The binder covers a patch of strands and loops on an SSCRP protein from the fungal family Clavicipitaceae, where charged and polar side chains lie among aromatic ones. The binder is an antibody Fv, with chains VH and VL. Every structure here, and every verdict on binding, comes from computation rather than measurement.

Target, possibly one domain of the protein: MLAIRMLASVAALATATHALTIRNAHVADFRLYGEQGCFADNQGIWTVISEDFAPNECKGLNGYVPRSIRNQDTNPGCTLSFYTDEACSTAGKRDCAPGQCCDSAQGWKAWSMVC

Starting Fv: VH: QVQLVQSGAEVKKPGSSVKVSCKASGGSFNNRDVSWVRQAPGQGLEWMGWINPHFGITNYAQKFQGRVIITADESSNTAYMELNSLKSEDTAVYYCAKEMEAIPGTGGKLFDFAFDIWGQGTMVTVSS VL: DIVLTQTPLSLPVSLGDQASISCRSSQSLLNSRGNNLLHWYLQKPGQSPKLLIYKASNRYSGVPDRFSGSGSGTDFTLKISRVEAEDLGVYFCSQALNSPPITFGAGTKLELK

Here is the predicted structure of the unmutated complex.
Amino acid sequence: MLAIRMLASVAALATATHALTIRNAHVADFRLYGEQGCFADNQGIWTVISEDFAPNECKGLNGYVPRSIRNQDTNPGCTLSFYTDEACSTAGKRDCAPGQCCDSAQGWKAWSMVC
Amino acid sequence: QVQLVQSGAEVKKPGSSVKVSCKASGGSFNNRDVSWVRQAPGQGLEWMGWINPHFGITNYAQKFQGRVIITADESSNTAYMELNSLKSEDTAVYYCAKEMEAIPGTGGKLFDFAFDIWGQGTMVTVSS
Amino acid sequence: DIVLTQTPLSLPVSLGDQASISCRSSQSLLNSRGNNLLHWYLQKPGQSPKLLIYKASNRYSGVPDRFSGSGSGTDFTLKISRVEAEDLGVYFCSQALNSPPITFGAGTKLELK
Repeated sequence: MLAIRMLASVAALATATHALTIRNAHVADFRLYGEQGCFADNQGIWTVISEDFAPNECKGLNGYVPRSIRNQDTNPGCTLSFYTDEACSTAGKRDCAPGQCCDSAQGWKAWSMVC
Repeated sequence: QVQLVQSGAEVKKPGSSVKVSCKASGGSFNNRDVSWVRQAPGQGLEWMGWINPHFGITNYAQKFQGRVIITADESSNTAYMELNSLKSEDTAVYYCAKEMEAIPGTGGKLFDFAFDIWGQGTMVTVSS
Repeated sequence: DIVLTQTPLSLPVSLGDQASISCRSSQSLLNSRGNNLLHWYLQKPGQSPKLLIYKASNRYSGVPDRFSGSGSGTDFTLKISRVEAEDLGVYFCSQALNSPPITFGAGTKLELK
């Protein structure tokens, strides 16, 4: 009886801890489009978790070159940026605010995150 | 698993307004867009608009622009659809629907505006 | 606007029959990543729609393997290998290539003979 109650209490705490960990691990979602305007040629959504990046680390888009990206969600205190080259040059850098559709006529080739 | 629970059926007079609620139970919308879709009796499905429930950003079908207001209250996990200036043609079942969740860290899986979770529907009858 | 045309609009069957439902799109639903953004839903009598197939051929969780989707570009097919009573209802296709707005086919009613 006591051991069963302790196991149930531990399971409840573990469940709550896992839920908080899952929520904290998620950082951002962004949608990719082949055309400007976040409408045509839907290419999918990219989900970012905390393990995917170091602060301002230059990350690729797996060879995709979307011409618009919608910042679907980004956790408070984090900044999502996109780059028109694979080297994350500052000349082609743009911060993309939550909810914003961020266009690039030449296309986006990389991203970075800082929290 | 998340369930979407909608408010009860309503009978309305022409020219009035209706506000239907859609509560996420057993989880959250997971920052996915929530759409409203209606179905007139014996008819097909008609997309009305969507909201991002975290940021409150909306998009409405042109047919409903100016008559529909979609809102969300993130603290209560509830989305709302208000339709104004009701006509008899607005008699329908109104559904809320949630997009499929993305798999974290995978870059583009399970993406597509596929609605994996639907509310039970809310019948709105507009009659004199 | 992308128009989805479903055929037939009504499909009478006996239980145990194979059923085949077509959805034709006014333009290709193949995106630049090679995915067909065409989905299938079933609406059983008195119920809300339920997702069956996403991206033309992927069964959603919990959908029986007697359901299969095929096709690419403009022509898509949903098959049921052995119709059961719980499969009766209206089947809708939808497109997500150019969205919003999301658009639907008019539906195919699967009903007993």

Numbering runs sequentially along each chain. Binder residues carry VH or VL, and all others belong to the target. Each candidate is built on, and compared with, the parent: the best design so far.

## Candidate 1

What is the expected effect of VH Asp33Leu? It is expected to diminish binding sharply. In the parent, this CDR-H1 aspartate hydrogen-bonds to Gln72. Leucine cannot, and the candidate finds no reliable pose, suggesting that the spot needs a polar group.

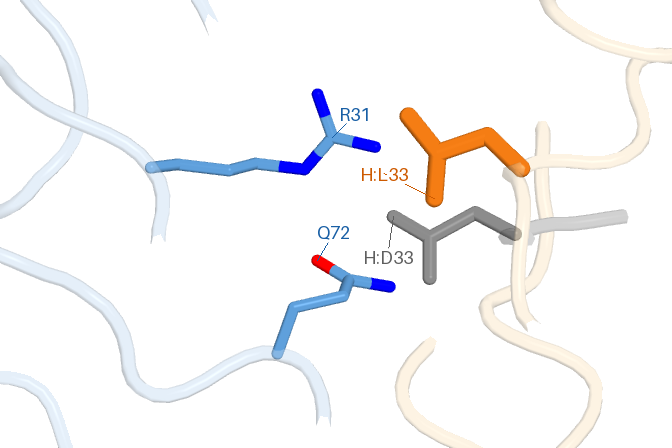
VH Asp33Leu beside Arg31 and Gln72, with the old side chain gray, the new one orange and target residues blue. Each close-up shows one of several predicted models, with close polar atoms joined by dashes; a bond that most other predictions lack is treated as absent in the text.

## Candidate 2

Is binding up, down or flat after VH Glu99Gly? Down, by prediction. The CDR-H3 glutamate forms a salt bridge with Arg31. Glycine removes that charge pairing, which probably explains why the pose becomes uncertain.

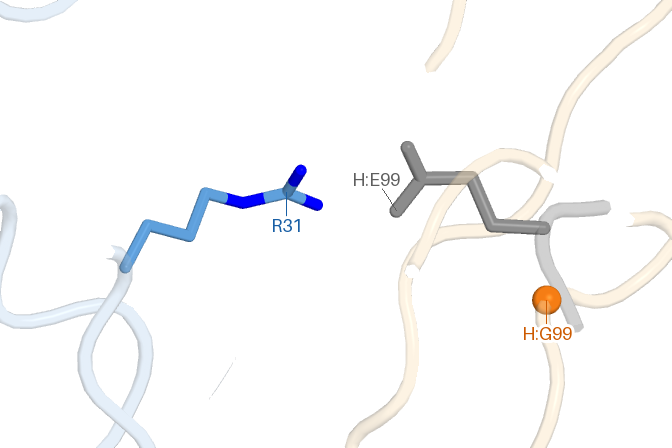
VH Glu99Gly beside Arg31.

## Candidate 3

Which ranks higher, the parent or VH Arg32Met and Phe111Thr with VL Asn98Val? They are predicted to be equivalent. Both VH positions only graze the target around Ile45, before and after. VL Val98 keeps Phe39 but lets go of Ala40, while VL Leu97 gains contact with Asp41.

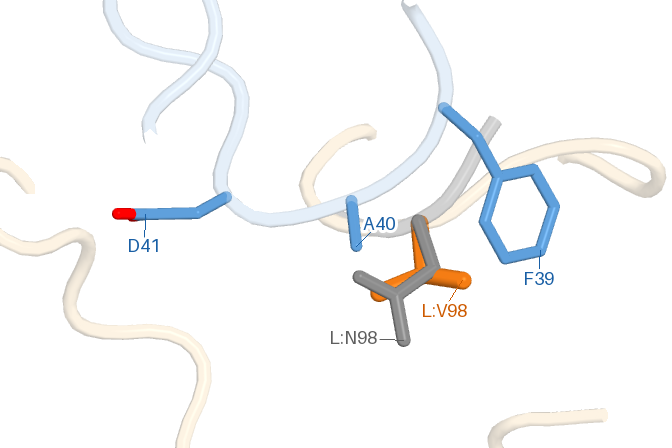
VL Asn98Val with Phe39, Ala40 and Asp41.

## Candidate 4

What should VH Thr106Ser with VL Ser99Leu and Pro100Ile do to binding? No effect is expected. VH position 106 stays clear of the target. In CDR-L3, light touches become firmer: VL Leu99 rests against Tyr33 and Asn42 and makes a backbone hydrogen bond with Phe39, which VL Ile100 leans on. These extra contacts bring no apparent benefit.

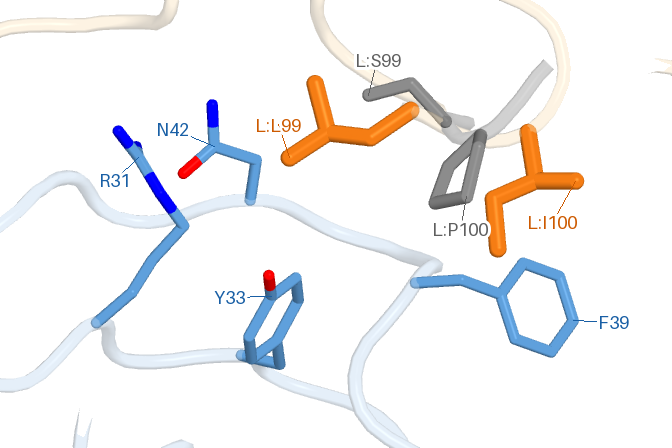
VL Ser99Leu and Pro100Ile with Tyr33, Phe39 and Asn42.

## Candidate 5

Up, down or flat after VH Asn31Leu and Gly107Glu with VL Arg33Gly? Flat, as computed. VH Leu31 trades hydrogen bonds to Gln72 and Asp73 for packing against His26 and Asp73, and VH position 107 stays peripheral. VL Gly33 gives up the arginine's bonds to Gln43 and Tyr64. New contacts, including VH His54 against Asp73, may offset the losses.

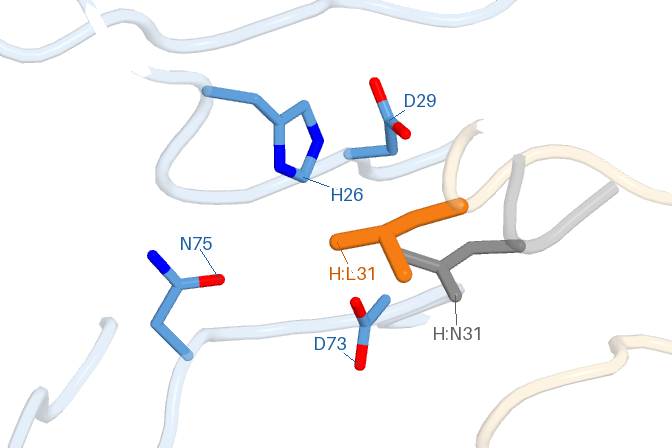
VH Asn31Leu with His26, Asp29 and Asp73.

## Candidate 6

How do VH Asn52Tyr and Gly108Leu with VL Ser99Asp rank against the parent? The parent is predicted to bind more strongly. The original residues merely brush Gln72, Trp46 and the Cys38–Phe39 stretch, respectively, yet the candidate has no dependable pose. Added bulk or charge may fit poorly, but no single change can be blamed.

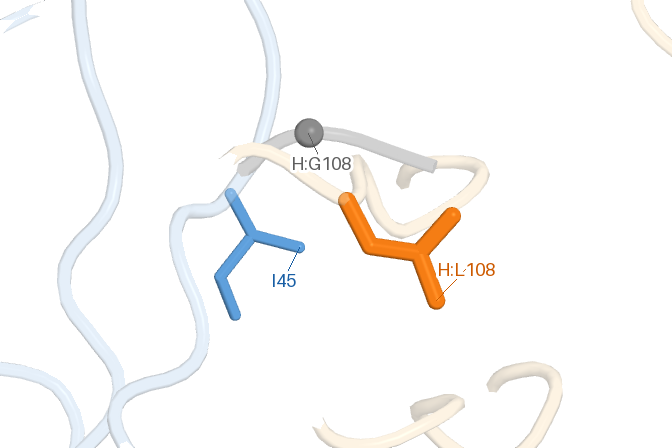
VH Gly108Leu near Ile45, laid onto the parent's pose.

## Candidate 7

What is the expected effect of VL Pro100Lys? It is expected to enhance binding greatly, and this candidate becomes the parent. Lysine lies against Phe39, which proline only skimmed. Elsewhere, VH Asp33 gains a salt bridge to Arg70, VH Trp50 settles against that arginine, and VL Leu97 meets Asp41.

Isoleucine also reached Phe39 in candidate 4 without a predicted gain, so the wider adjustment may matter more than the local packing.

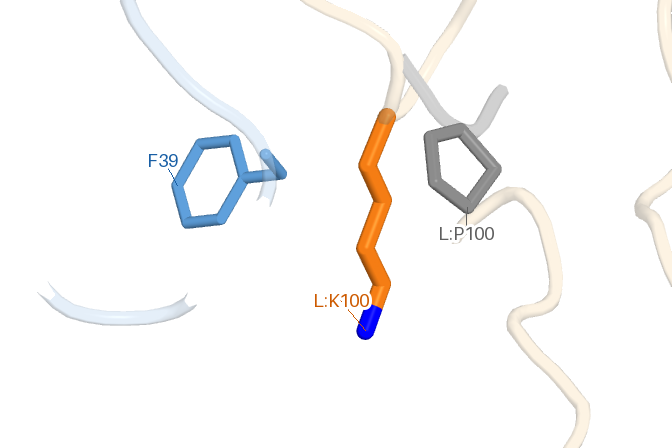
VL Pro100Lys beside Phe39.

## Candidate 8

Up, down or flat after VH Phe55Ile and Gly105Ala with VL Asn31Leu? Far down, by prediction. In the parent, VH Phe55 covers Pro98 and Gly99, VH Gly105 grazes Asn24, and VL Asn31 hydrogen-bonds to the Asn42 backbone. No trustworthy pose remains. Losing either the ring or the amide could be responsible.

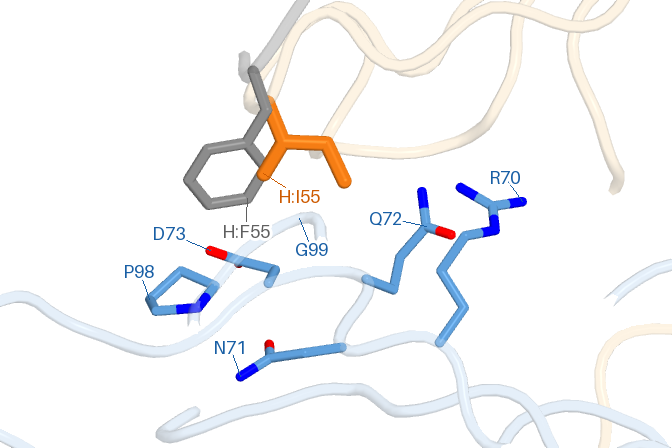
VH Phe55Ile near Gln72, Asp73, Pro98 and Gly99, laid onto the parent's pose.

## Candidate 9

Which ranks higher, the parent or VH Asp33Glu and Glu99Arg with VL Ser32Glu? The parent is predicted to bind far more strongly. Its VH Asp33 pairs with Arg31 and Arg70, VH Glu99 pairs with Arg31, and VL Ser32 hydrogen-bonds to Asp41 and Gln43. The candidate cannot be placed with confidence. Repulsion is plausible, since the changes would put arginine beside Arg31 and glutamate beside Asp41.

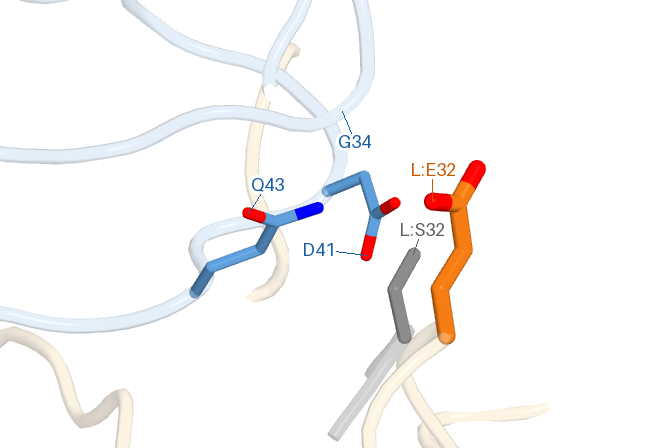
VL Ser32Glu near Asp41 and Gln43, laid onto the parent's pose.

## Candidate 10

What should VH Asn31Met and Gly107Phe with VL Asn98Arg do? They are expected to diminish binding greatly. VH Met31 loses the hydrogen bonds to Gln72 and Asp73, and VL Arg98 loses one to the Asp41 backbone. VH Phe107 reaches Trp46, but the backbone bond between VH Phe111 and Ile45 disappears.

Candidate 5 tolerated losing the same VH Asn31 bonds, so a disturbed CDR-H3 or CDR-L3 may contribute.

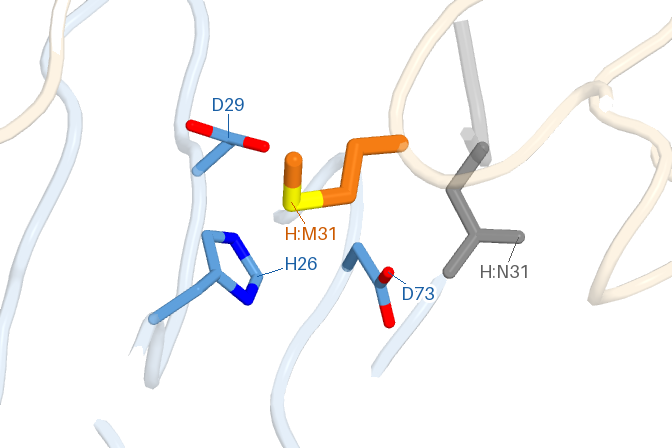
VH Asn31Met with His26, Asp29 and Asp73.

## Candidate 11

Up, down or flat after VH Phe113Arg? Steeply down, as modelled. The phenylalanine sits against Ile45, and with arginine the pose becomes unreliable. A positive charge probably suits neither that hydrophobic neighbor nor nearby Arg31.

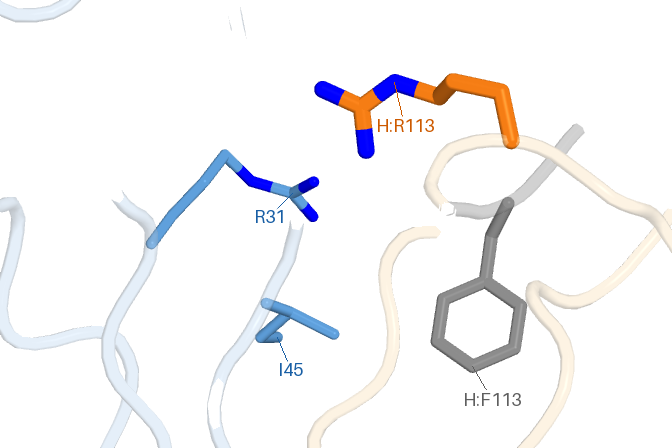
VH Phe113Arg with Arg31 and Ile45.

## Candidate 12

How do VH His54Lys with VL Arg33Lys and Ala96Asp rank against the parent? The candidate appears stronger in the prediction and becomes the parent. VH Lys54 forms a salt bridge with Asp73, where histidine had no lasting contact. VL Lys33 stays on Tyr64 and exchanges Gln43 packing for a hydrogen bond to the Gly63 backbone. VL Asp96 retains the backbone bond to Asn42. The salt bridge is a plausible contributor, though it is not tested alone.

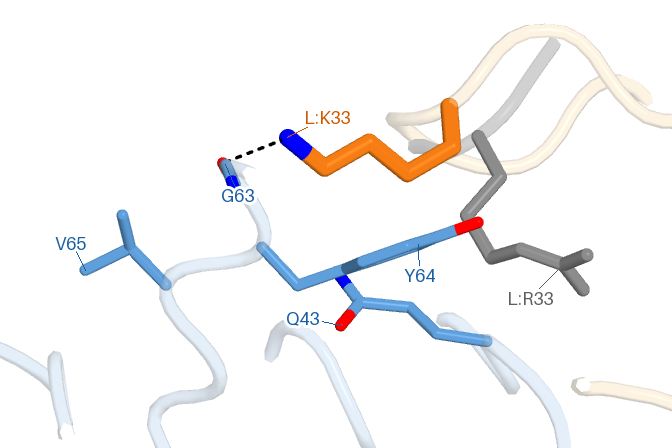
VL Arg33Lys with Gln43, Gly63 and Tyr64.

## Candidate 13

What is the expected effect of VH Asp112Phe? Binding is expected to stay the same. The aspartate has no steady partner, whereas the ring lies against Gln43 and Gly44. Neighboring VH Phe113 shifts from Asn42 to Ile45, and VH Phe55 meets Gly99. The added packing seems dispensable.

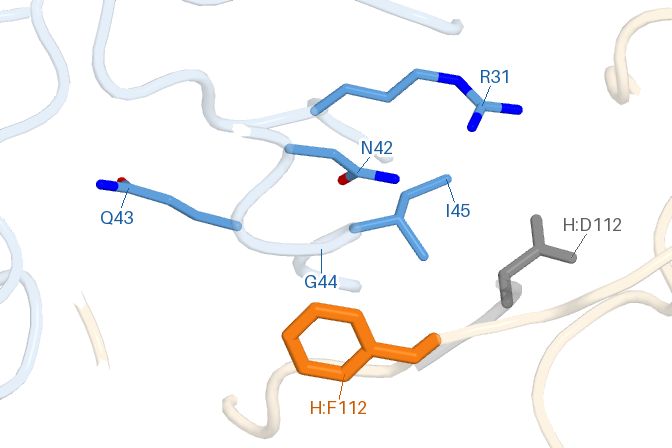
VH Asp112Phe with Asn42, Gln43, Gly44 and Ile45.

## Candidate 14

Up, down or flat after VH Leu110Ile? The prediction is flat. Both side chains nestle against Trp46 and Tyr64, and isoleucine swaps Ile45 for Leu32 and Gly44. This hydrophobic patch seems to accept either shape.

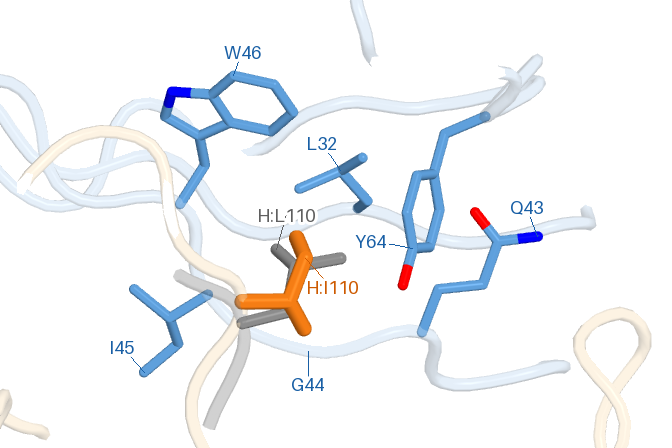
VH Leu110Ile with Leu32, Gly44, Ile45, Trp46 and Tyr64.

## Candidate 15

Which ranks higher, the parent or VH Trp50Ile and Phe111Leu with VL Asn98Asp? The parent, by a wide predicted margin. VH Ile50 no longer reaches Arg70, and VH Asp33 loses its salt bridge there. VH Leu111 loses the packing and backbone bond with Ile45, while VL Asp98 slips off Ala40. The Arg70 contacts are those gained in candidate 7, which hints at their importance without isolating it.

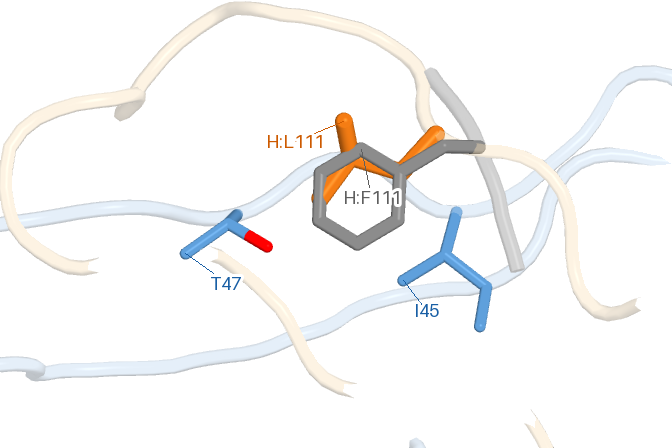
VH Phe111Leu with Ile45 and Thr47.

## Candidate 16

What should VH Asn31Arg, Ile57Val and Leu110Ile do? They are expected to enhance binding, and the candidate becomes the parent. VH Arg31 keeps the backbone bond to Gln72, turns the Asp73 hydrogen bond into a salt bridge, and adds a bond to His26. VH Val57 touches Gly99 as isoleucine did. VH Ile110 repeats the contacts of candidate 14, where it was neutral alone. The arginine is therefore the likeliest contributor, though not a proven one.

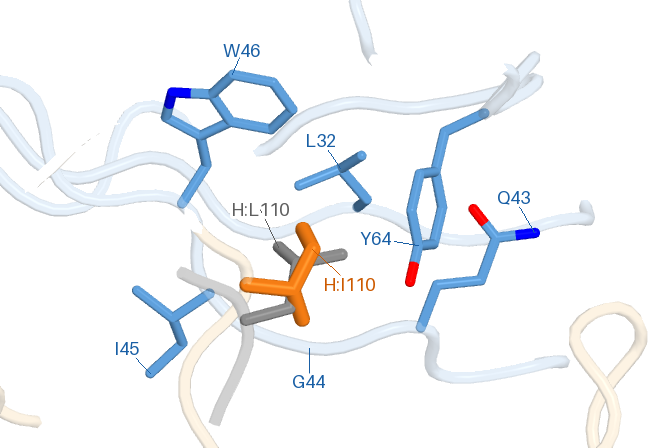
VH Leu110Ile with Leu32, Gly44, Trp46 and Tyr64.

## Candidate 17

Up, down or flat after VH Ile110Ser and Phe113Tyr with VL Lys33Gly? Flat, as computed. VH Ser110 gives up the hydrophobic patch but makes a backbone bond with Ile45, as VH Phe111 loses its own. VL Gly33 loses Gln43 and Gly63 and only grazes Tyr64. Meanwhile, VH Tyr113 hydrogen-bonds to Asn42 and the Gly44 and Ile45 backbones, and VH Lys109 reaches Gln43, Trp46 and Tyr64. Gains and losses may cancel.

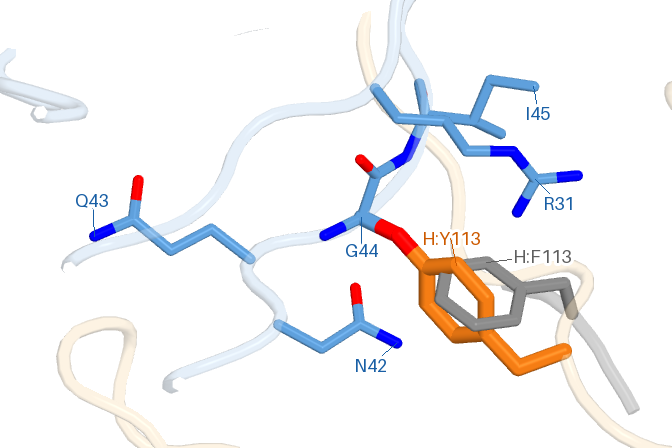
VH Phe113Tyr with Asn42, Gly44 and Ile45.

## What the target wants

Candidate 16 is the best overall, with a confidently modelled interface and far stronger predicted binding than the start. It carries VH Asn31Arg, His54Lys, Ile57Val and Leu110Ile, plus VL Arg33Lys, Ala96Asp and Pro100Lys.

Final Fv: VH: QVQLVQSGAEVKKPGSSVKVSCKASGGSFNRRDVSWVRQAPGQGLEWMGWINPKFGVTNYAQKFQGRVIITADESSNTAYMELNSLKSEDTAVYYCAKEMEAIPGTGGKIFDFAFDIWGQGTMVTVSS VL: DIVLTQTPLSLPVSLGDQASISCRSSQSLLNSKGNNLLHWYLQKPGQSPKLLIYKASNRYSGVPDRFSGSGSGTDFTLKISRVEAEDLGVYFCSQDLNSKPITFGAGTKLELK

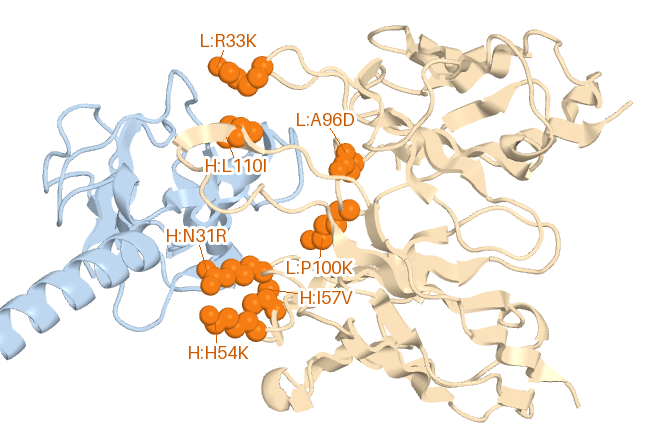
The final complex, with the target pale blue, the binder pale orange and side chains that differ from the start as orange spheres.

The predictions favor matched charges. Acidic VH Asp33 and Glu99 face Arg31, with VH Asp33 also reaching Arg70, while basic VH Arg31 and Lys54 face Asp73. They also favor keeping aromatic rings: VH Trp50 against Arg70, VH Phe55 over Pro98 and Gly99, and phenylalanine or tyrosine at VH 113 beside Ile45. CDR-H3 makes backbone bonds along Ile45 and Thr47, and either leucine or isoleucine suits VH 110.

On the VL side, the predictions favor lysine at position 100 beside Phe39, the largest step forward. Small polar VL Asn31 and Ser32 hold the Asp41–Gln43 loop, whereas VL position 33 appears tolerant.

The clearest things to avoid are removing either VH acid and putting arginine at VH 113. Bulky replacements for VH Gly107 or Gly108, and smaller replacements for VH Trp50 or Phe55, also look risky, though that evidence comes only from combined changes. Extra hydrophobic contact is not in itself predicted to improve binding.